A surface made largely of alanine and leucine offers few polar groups for a partner to recognize and few large side chains to wrap around. That was the chemical problem at this mostly helical site, which also carried histidine, tyrosine and arginine. The target was a DUF4240 domain-containing protein from Cutaneotrichosporon, possibly a single domain of it, and the binder was a 76-residue minibinder.

Target sequence: MATLTPDDFWATIASAWSQVRGGKHATSAICTKRSYLRPAAVLAINALLPDMLKALERSLRSYSKADLRAWDEYVHAAVDELNRPDVRAALDSASDDSFMFARAWIVCAGREYYACVEGMPAAFAVHYQWADDILSTAQRACRQPRQGRRSMSESRRIRHQNDEM

Starting binder sequence: MPTKEELKENIDFLEYILKAQPGTEELIKYIKEVKERSIEEIEKVAEEFKEKGGKEYALAEQYLKSAAEVKKIEEQ

Predicted starting complex, target first:
Amino acid sequence: MATLTPDDFWATIASAWSQVRGGKHATSAICTKRSYLRPAAVLAINALLPDMLKALERSLRSYSKADLRAWDEYVHAAVDELNRPDVRAALDSASDDSFMFARAWIVCAGREYYACVEGMPAAFAVHYQWADDILSTAQRACRQPRQGRRSMSESRRIRHQNDEM
Amino acid sequence: MPTKEELKENIDFLEYILKAQPGTEELIKYIKEVKERSIEEIEKVAEEFKEKGGKEYALAEQYLKSAAEVKKIEEQ
């Protein structure tokens, strides 16, 4: 049975940013109501995001199979919560895929920015085309051996199931 | 439209993020010198950085774009 809560999900993302040089500063900056800073904050987040996702994957390697499944459900639920016409209009997304990737990016930027976009998309959303890897991070964590936790064959089954999204 | 002061805050922010990255000391020295050049020269170097790619050059590109905008305001 999974023990991971929604608060744990967001805390895992925040912890990953704290392990990246400049990550907390960049993710704090994007939450600003000062719209002139937001494009620079977006660029900084995009530049640091690969390092953050690696830190996130390392954290997830210690999670149980049930908690990894719950994490994957939380990330997809958060992305789906932003699947709204007002969010799409604010992001000016050209395709369904780019809209999904932009929403995934907002989740990567952390709980505070996510809440800003969810509540006031026209004020906070920015055009984005950078990364989609958060959607597969649990799968990648499952493929890496953990001390005594699971076999490689289980990891391949989990990855196959997750591709349905 | 951002003010000159707002653009300078962007420059300082980008410098801070870039300084946090390993191995950027010479790049930072270079872009600080480049930002004092003409608008055309600043924009040319920024375009060269855009083509190089990677996180350090992307941050440096935006640093220089912001610096070019400051200089455009100063020359109005």
């Amino acid at each position: 049975m999974a023990t991971l809560t929604p608060d744990d999900f967001w805390a895992t993302i925040a912890s990953a940013w704290s392990q990246v040089r400049g990550g907390k500063h960049a993710t704090s900056a994007i939450c600003t109501k000062r719209s002139y800073l937001r494009p620079a904050a977006v660029l900084a987040i995009n530049a640091l995001l690969p390092d953050m996702l690696k830190a996130l994957e390392r954290s997830l390697r210690s999670y149980s199979k049930a908690d990894l499944r719950a994490w994957d459900e939380y990330v997809h639920a958060a992305v789906d919560e932003l699947n709204r016409p007002d969010v799409r209009a604010a992001l000016d997304s050209a395709s369904d895929d780019s809209f999904m990737f932009a929403r995934a990016w907002i989740v990567c930027a952390g709980r505070e920015y996510y809440a800003c976009v969810e509540g006031m998309p026209a004020a906070f959303a920015v055009h984005y085309q950078w990364a989609d890897d958060i959607l597969s991070t649990a799968q990648r964590a499952c493929r890496q051996p953990r001390q005594g936790r699971r076999s490689m064959s289980e990891s391949r089954r989990i990855r196959h199931q997750n591709d349905e999204m | 439209m951002p003010t000159k002061e707002e653009l300078k805050e962007n420059i300082d922010f980008l410098e801070y993020i870039l300084k946090a990255q390993p191995g950027t000391e010479e790049l930072i020295k270079y872009i600080k010198e480049v930002k004092e050049r003409s608008i055309e020269e600043i924009e040319k170097v920024a375009e060269e950085f855009k083509e190089k790619g990677g996180k350090e050059y992307a941050l440096a590109e935006q640093y220089l774009k912001s610096a070019a905008e400051v200089k455009k305001i100063e020359e109005q």

All structures and effects on binding here were computed, so they are plausible estimates and were not measured. The binder faced the target with its first and fourth helices. Each variant was built on the working design, the best one up to that point, and compared with it.

## Position 6

Swapping E to L at position 6, in the first helix, was predicted to weaken binding sharply. The glutamate had rested against the target's Y36, and with leucine the complex could not be placed reliably. Leucine can pack on an aromatic ring, so the old contact did not explain the loss, though the missing charge may have mattered. The glutamate stayed.

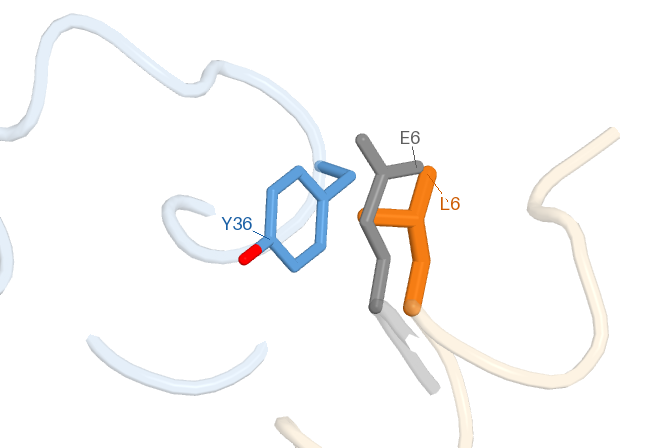
E to L at binder position 6 beside the target's Y36, with the old side chain in gray, the new one in orange and target residues in blue. In every panel, a dashed line is a polar contact in that particular model; some don't hold up in repeat predictions, and the text doesn't count them.

## Position 13

A change from F to I at position 13 was also predicted to weaken binding greatly. The phenylalanine, in the first helix, had lain against the target's H25, A26, A29, L37, A40, A41 and A44. Small alanine side chains leave room for a broad, flat ring, and the shorter, branched isoleucine probably could not fill that space. No dependable arrangement emerged, and the swap was dropped.

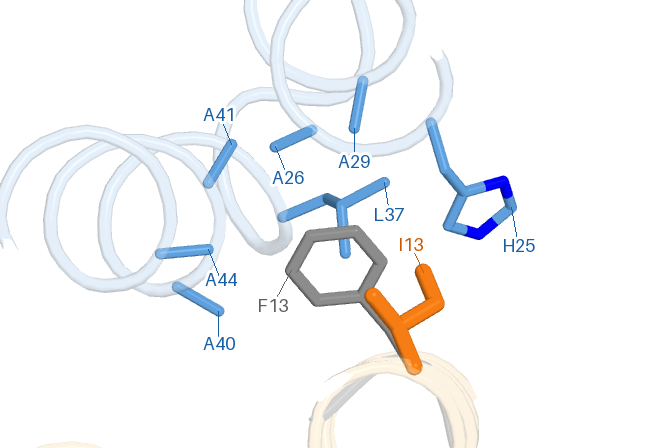
F to I at position 13, laid onto the earlier pose, among the target's H25, A26, A29, L37, A40, A41 and A44.

## Position 9

The swap of E to D at position 9 was predicted to strengthen binding. Both acids formed a salt bridge with the target's R34, hydrogen-bonded to its Y36 and packed against that ring. Further along the first helix, the binder's I17 gained contact with the target's A26. Aspartate is one methylene shorter, so it may have held the same partners with less flexibility to give up. This variant became the working design.

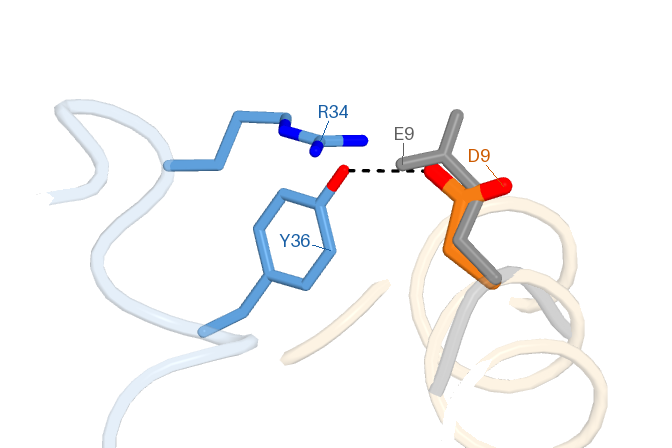
E to D at position 9, with the target's R34 and Y36.

## Positions 14 and 17

Pairing L to I at position 14 with I to V at position 17 was predicted to weaken binding severely. In the first helix, L14 had touched the target's A40, while I17 had covered its G22, H25, A26 and A44. The variant had no trustworthy pose. Reshaping one side chain and shortening the other may have loosened the fit around the binder's F13, but neither swap was tested alone. Both were discarded.

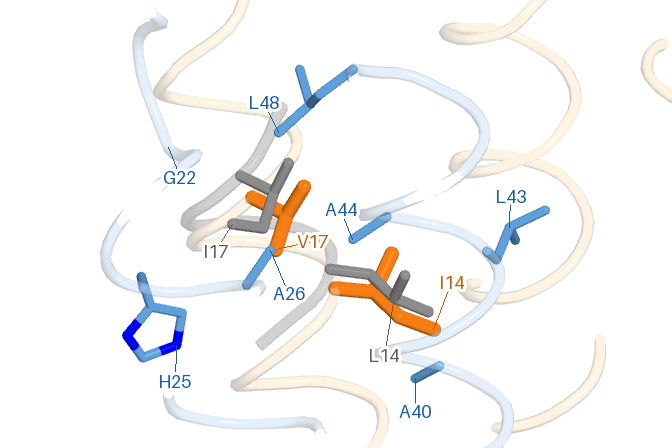
L to I at position 14 and I to V at position 17, near the target's G22, H25, A26, A40, L43, A44 and L48.

## Position 20

Going from A to V at position 20 left predicted binding essentially unchanged. Either residue, at the end of the first helix, leaned on the target's R21. The extra methyl groups found no new partner, and the working design kept alanine.

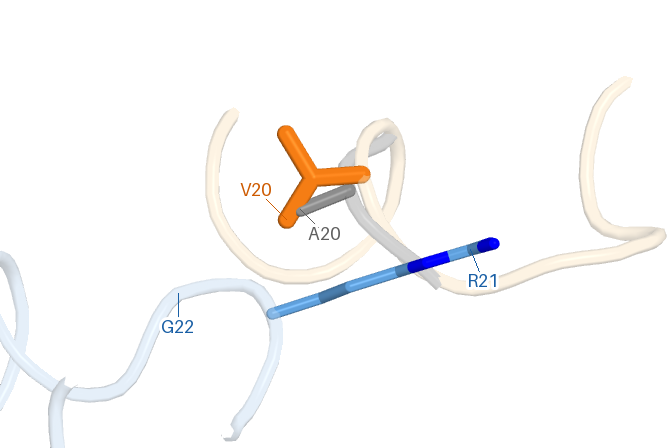
A to V at position 20, next to the target's R21 and G22.

## Position 62

Replacing Q with M at position 62, in the fourth helix, was predicted to strengthen binding. Glutamine had touched only the target's L43, whereas methionine also reached P39 and A40. A flexible, nonpolar chain presumably suited that hydrophobic patch better than an amide did. The gain came even though the binder's N10 and Q21 lost hydrogen bonds to the backbone of the target's Y36 and R21, respectively, and I17 lost its contact with A26. The methionine was carried forward.

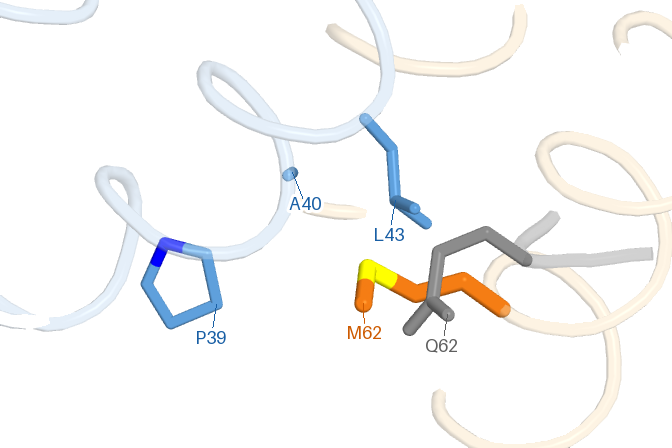
Q to M at position 62, against the target's P39, A40 and L43.

## Positions 14 and 59

Two swaps, L to F at position 14 and L to F at position 59, were together predicted to weaken binding. The ring at 14 added the target's L43 to the existing A40 contact. The ring at 59, in the fourth helix, spread from L43 to A44, A47 and L48. The binder's Q21 regained its backbone hydrogen bond, but its I17, K55 and M62 lost their packing on the target's A44, A47 and P39, respectively. The added bulk may have displaced these neighbors, although the effect could not be assigned to either ring. Both leucines stayed.

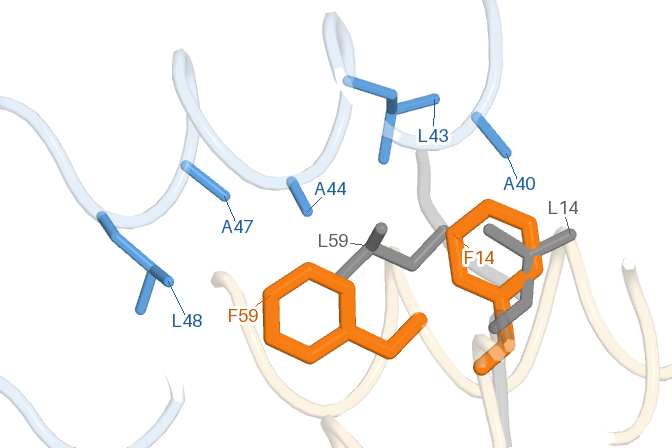
L to F at positions 14 and 59, with the target's A40, L43, A44, A47 and L48.

## Position 62

With M to Y at position 62, predicted binding held about level. Tyrosine covered the same target residues as methionine: P39, A40 and L43. This suggested that covering the patch mattered more than the exact shape of the side chain. Methionine remained in the working design.

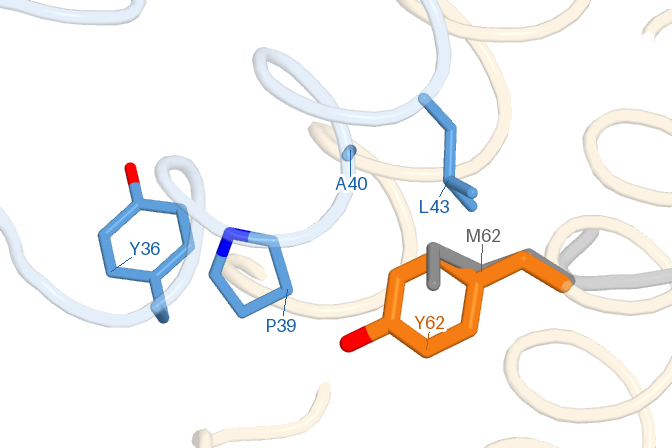
M to Y at position 62, near the target's Y36, P39, A40 and L43.

## Position 16

Binding was predicted to weaken after a swap of Y to R at position 16, in the first helix. Arginine still lay against the target's H25, as tyrosine had. The contacts lost on introducing M62 returned, while the binder's L59 came away from the target's L43. An aromatic ring may have been the better partner for histidine in this setting, but the contacts gave no clear explanation. The swap was not kept.

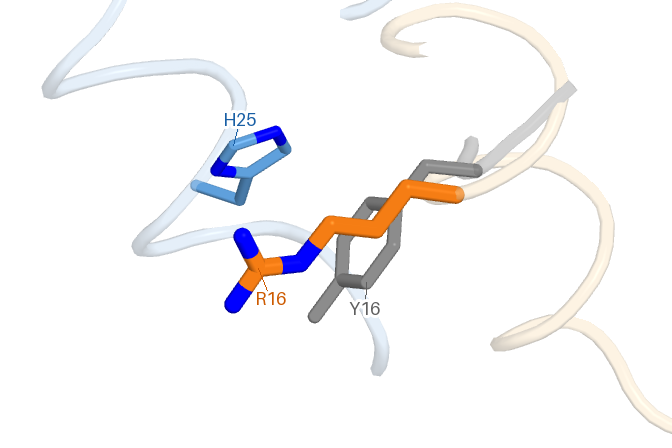
Y to R at position 16, beside the target's H25.

## Position 59

Changing L to V at position 59 was predicted to weaken binding drastically. Leucine had packed against the target's L43, and with valine the binder found no convincing placement. Valine is shorter and less favorable in a helix, so it may have fallen short of the target or unsettled the fourth helix. Leucine was retained.

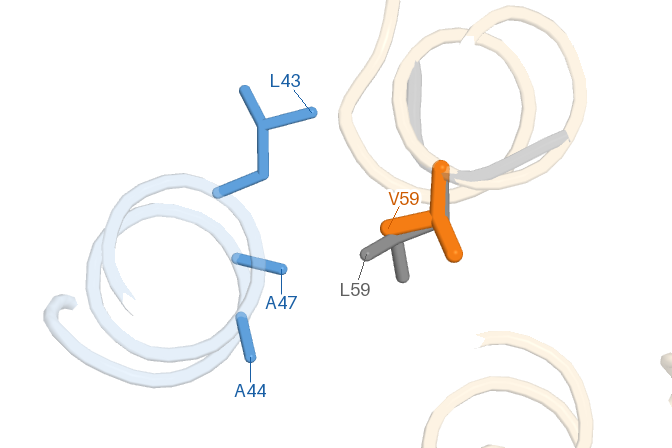
L to V at position 59, laid onto the earlier pose, with the target's L43, A44 and A47.

## Positions 13 and 21

The combination of F to I at position 13 and Q to N at position 21 was predicted to weaken binding by a wide margin, leaving no reliable pose. The binder's Q21, in the loop after the first helix, had only grazed the target's R21 and L48, whereas F13 had lain across the alanine-rich patch. The isoleucine swap had already had a similar effect alone, making it the likelier cause. Neither swap was adopted.

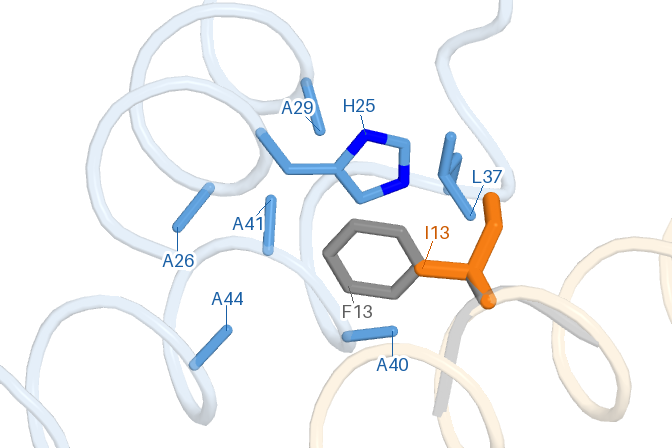
F to I at position 13, laid onto the earlier pose, facing the target's H25, A26, A29, L37, A40, A41 and A44.

## Position 58

A swap of A to V at position 58, in the fourth helix, was predicted to weaken binding. Alanine had only brushed the target's L43, and valine packed against it. However, the binder's L59 moved from L43 to the target's A44, while its I17 regained A26 and its Q21 regained the backbone hydrogen bond. Valine may have crowded out the neighboring leucine or fitted the helix poorly. The working design kept alanine.

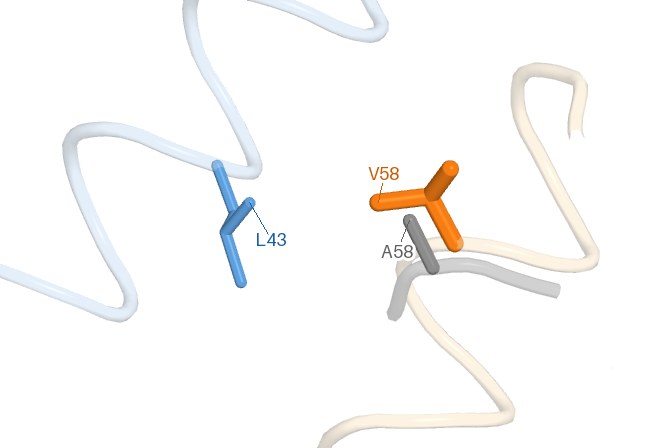
A to V at position 58, next to the target's L43.

## Positions 20 and 21

Together, A to V at position 20 and Q to L at position 21 were predicted to strengthen binding. Valine still packed on the target's R21, though without the backbone hydrogen bond that alanine had made in the working design. Leucine settled against the target's A47, where glutamine had made only glancing contacts with R21 and L48. The binder's Y16 also gained the target's G22. Since valine alone had made little difference in an earlier design, the leucine's nonpolar contact was the likelier source of the gain. Both swaps entered the working design.

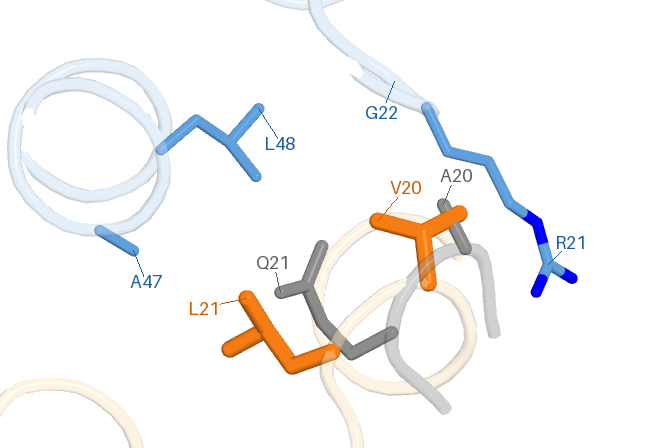
A to V at position 20 and Q to L at position 21, with the target's R21, G22, A47 and L48.

## Positions 13 and 59

A large drop in binding was predicted for F to M at position 13 combined with L to F at position 59. F13 had covered the target's H25 and nearby alanines, and L59 had touched its L43. The variant gave no credible arrangement. Methionine may have been a poor substitute for the flat ring, but phenylalanine at 59 had also appeared in a variant predicted to bind more weakly, so either could have contributed. Both were dropped.

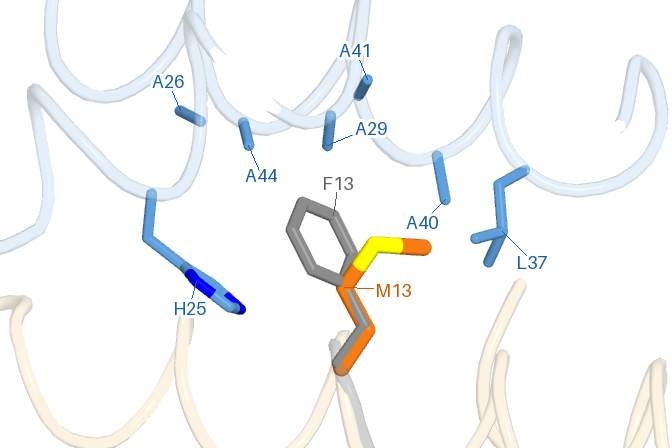
F to M at position 13, laid onto the earlier pose, among the target's H25, A26, A29, L37, A40, A41 and A44.

## Positions 16 and 21

Making Y to R at position 16 along with L to I at position 21 had little effect on predicted binding. Arginine kept the target's H25 but lost G22, isoleucine scarcely reached A47, and the binder's K55 lost a hydrogen bond to the backbone of that alanine. These losses did not explain the even result, especially as arginine alone had been unfavorable earlier. Its effect may have depended on the surrounding residues. The working design was unchanged.

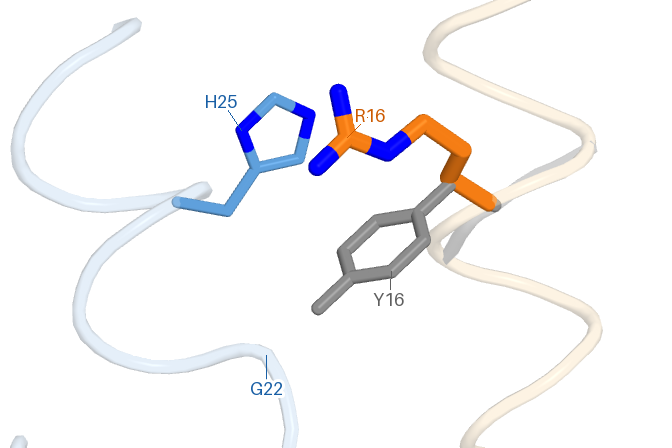
Y to R at position 16, beside the target's G22 and H25.

## The final design and the target's preferences

The best design carried E to D at position 9, A to V at 20, Q to L at 21 and Q to M at 62. It was predicted to bind much more strongly than the starting binder, with a confidently modelled interface.

Final binder sequence: MPTKEELKDNIDFLEYILKVLPGTEELIKYIKEVKERSIEEIEKVAEEFKEKGGKEYALAEMYLKSAAEVKKIEEQ

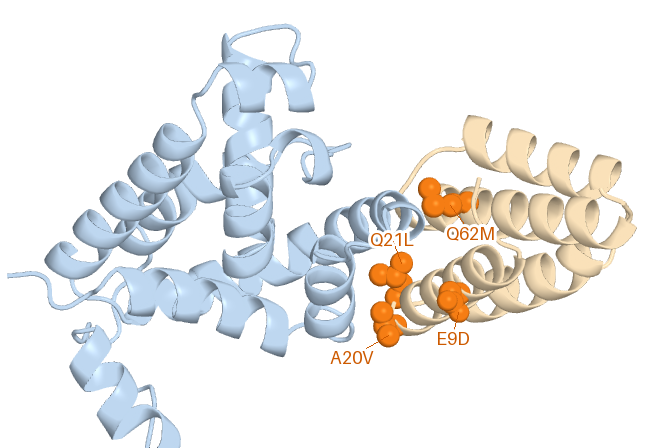
The final complex, with the target in pale blue, the binder in pale orange and the side chains that differed from the start as orange spheres.

The predictions favored a broad aromatic ring at binder position 13, over the target's H25 and surrounding alanines, with L14 and I17 left in place beside it. At the polar end, they favored glutamate at 6 against the target's Y36 and the short acid aspartate at 9 for its R34 and Y36. Nonpolar coverage was preferred elsewhere: methionine or tyrosine at 62 over the target's P39, A40 and L43, leucine at 59 against L43, and probably leucine at 21 against A47. Position 20 accepted alanine or valine, and tyrosine was the safer choice at 16.

The swaps to avoid, by these predictions, were those that removed the ring at 13, put leucine at 6, shortened 59 to valine or enlarged 58 to valine. The paired changes at 14 and 17, and the paired phenylalanines at 14 and 59, were also disfavored. Extra contact from a larger side chain did not reliably improve predicted binding, particularly where neighboring residues lost their own packing.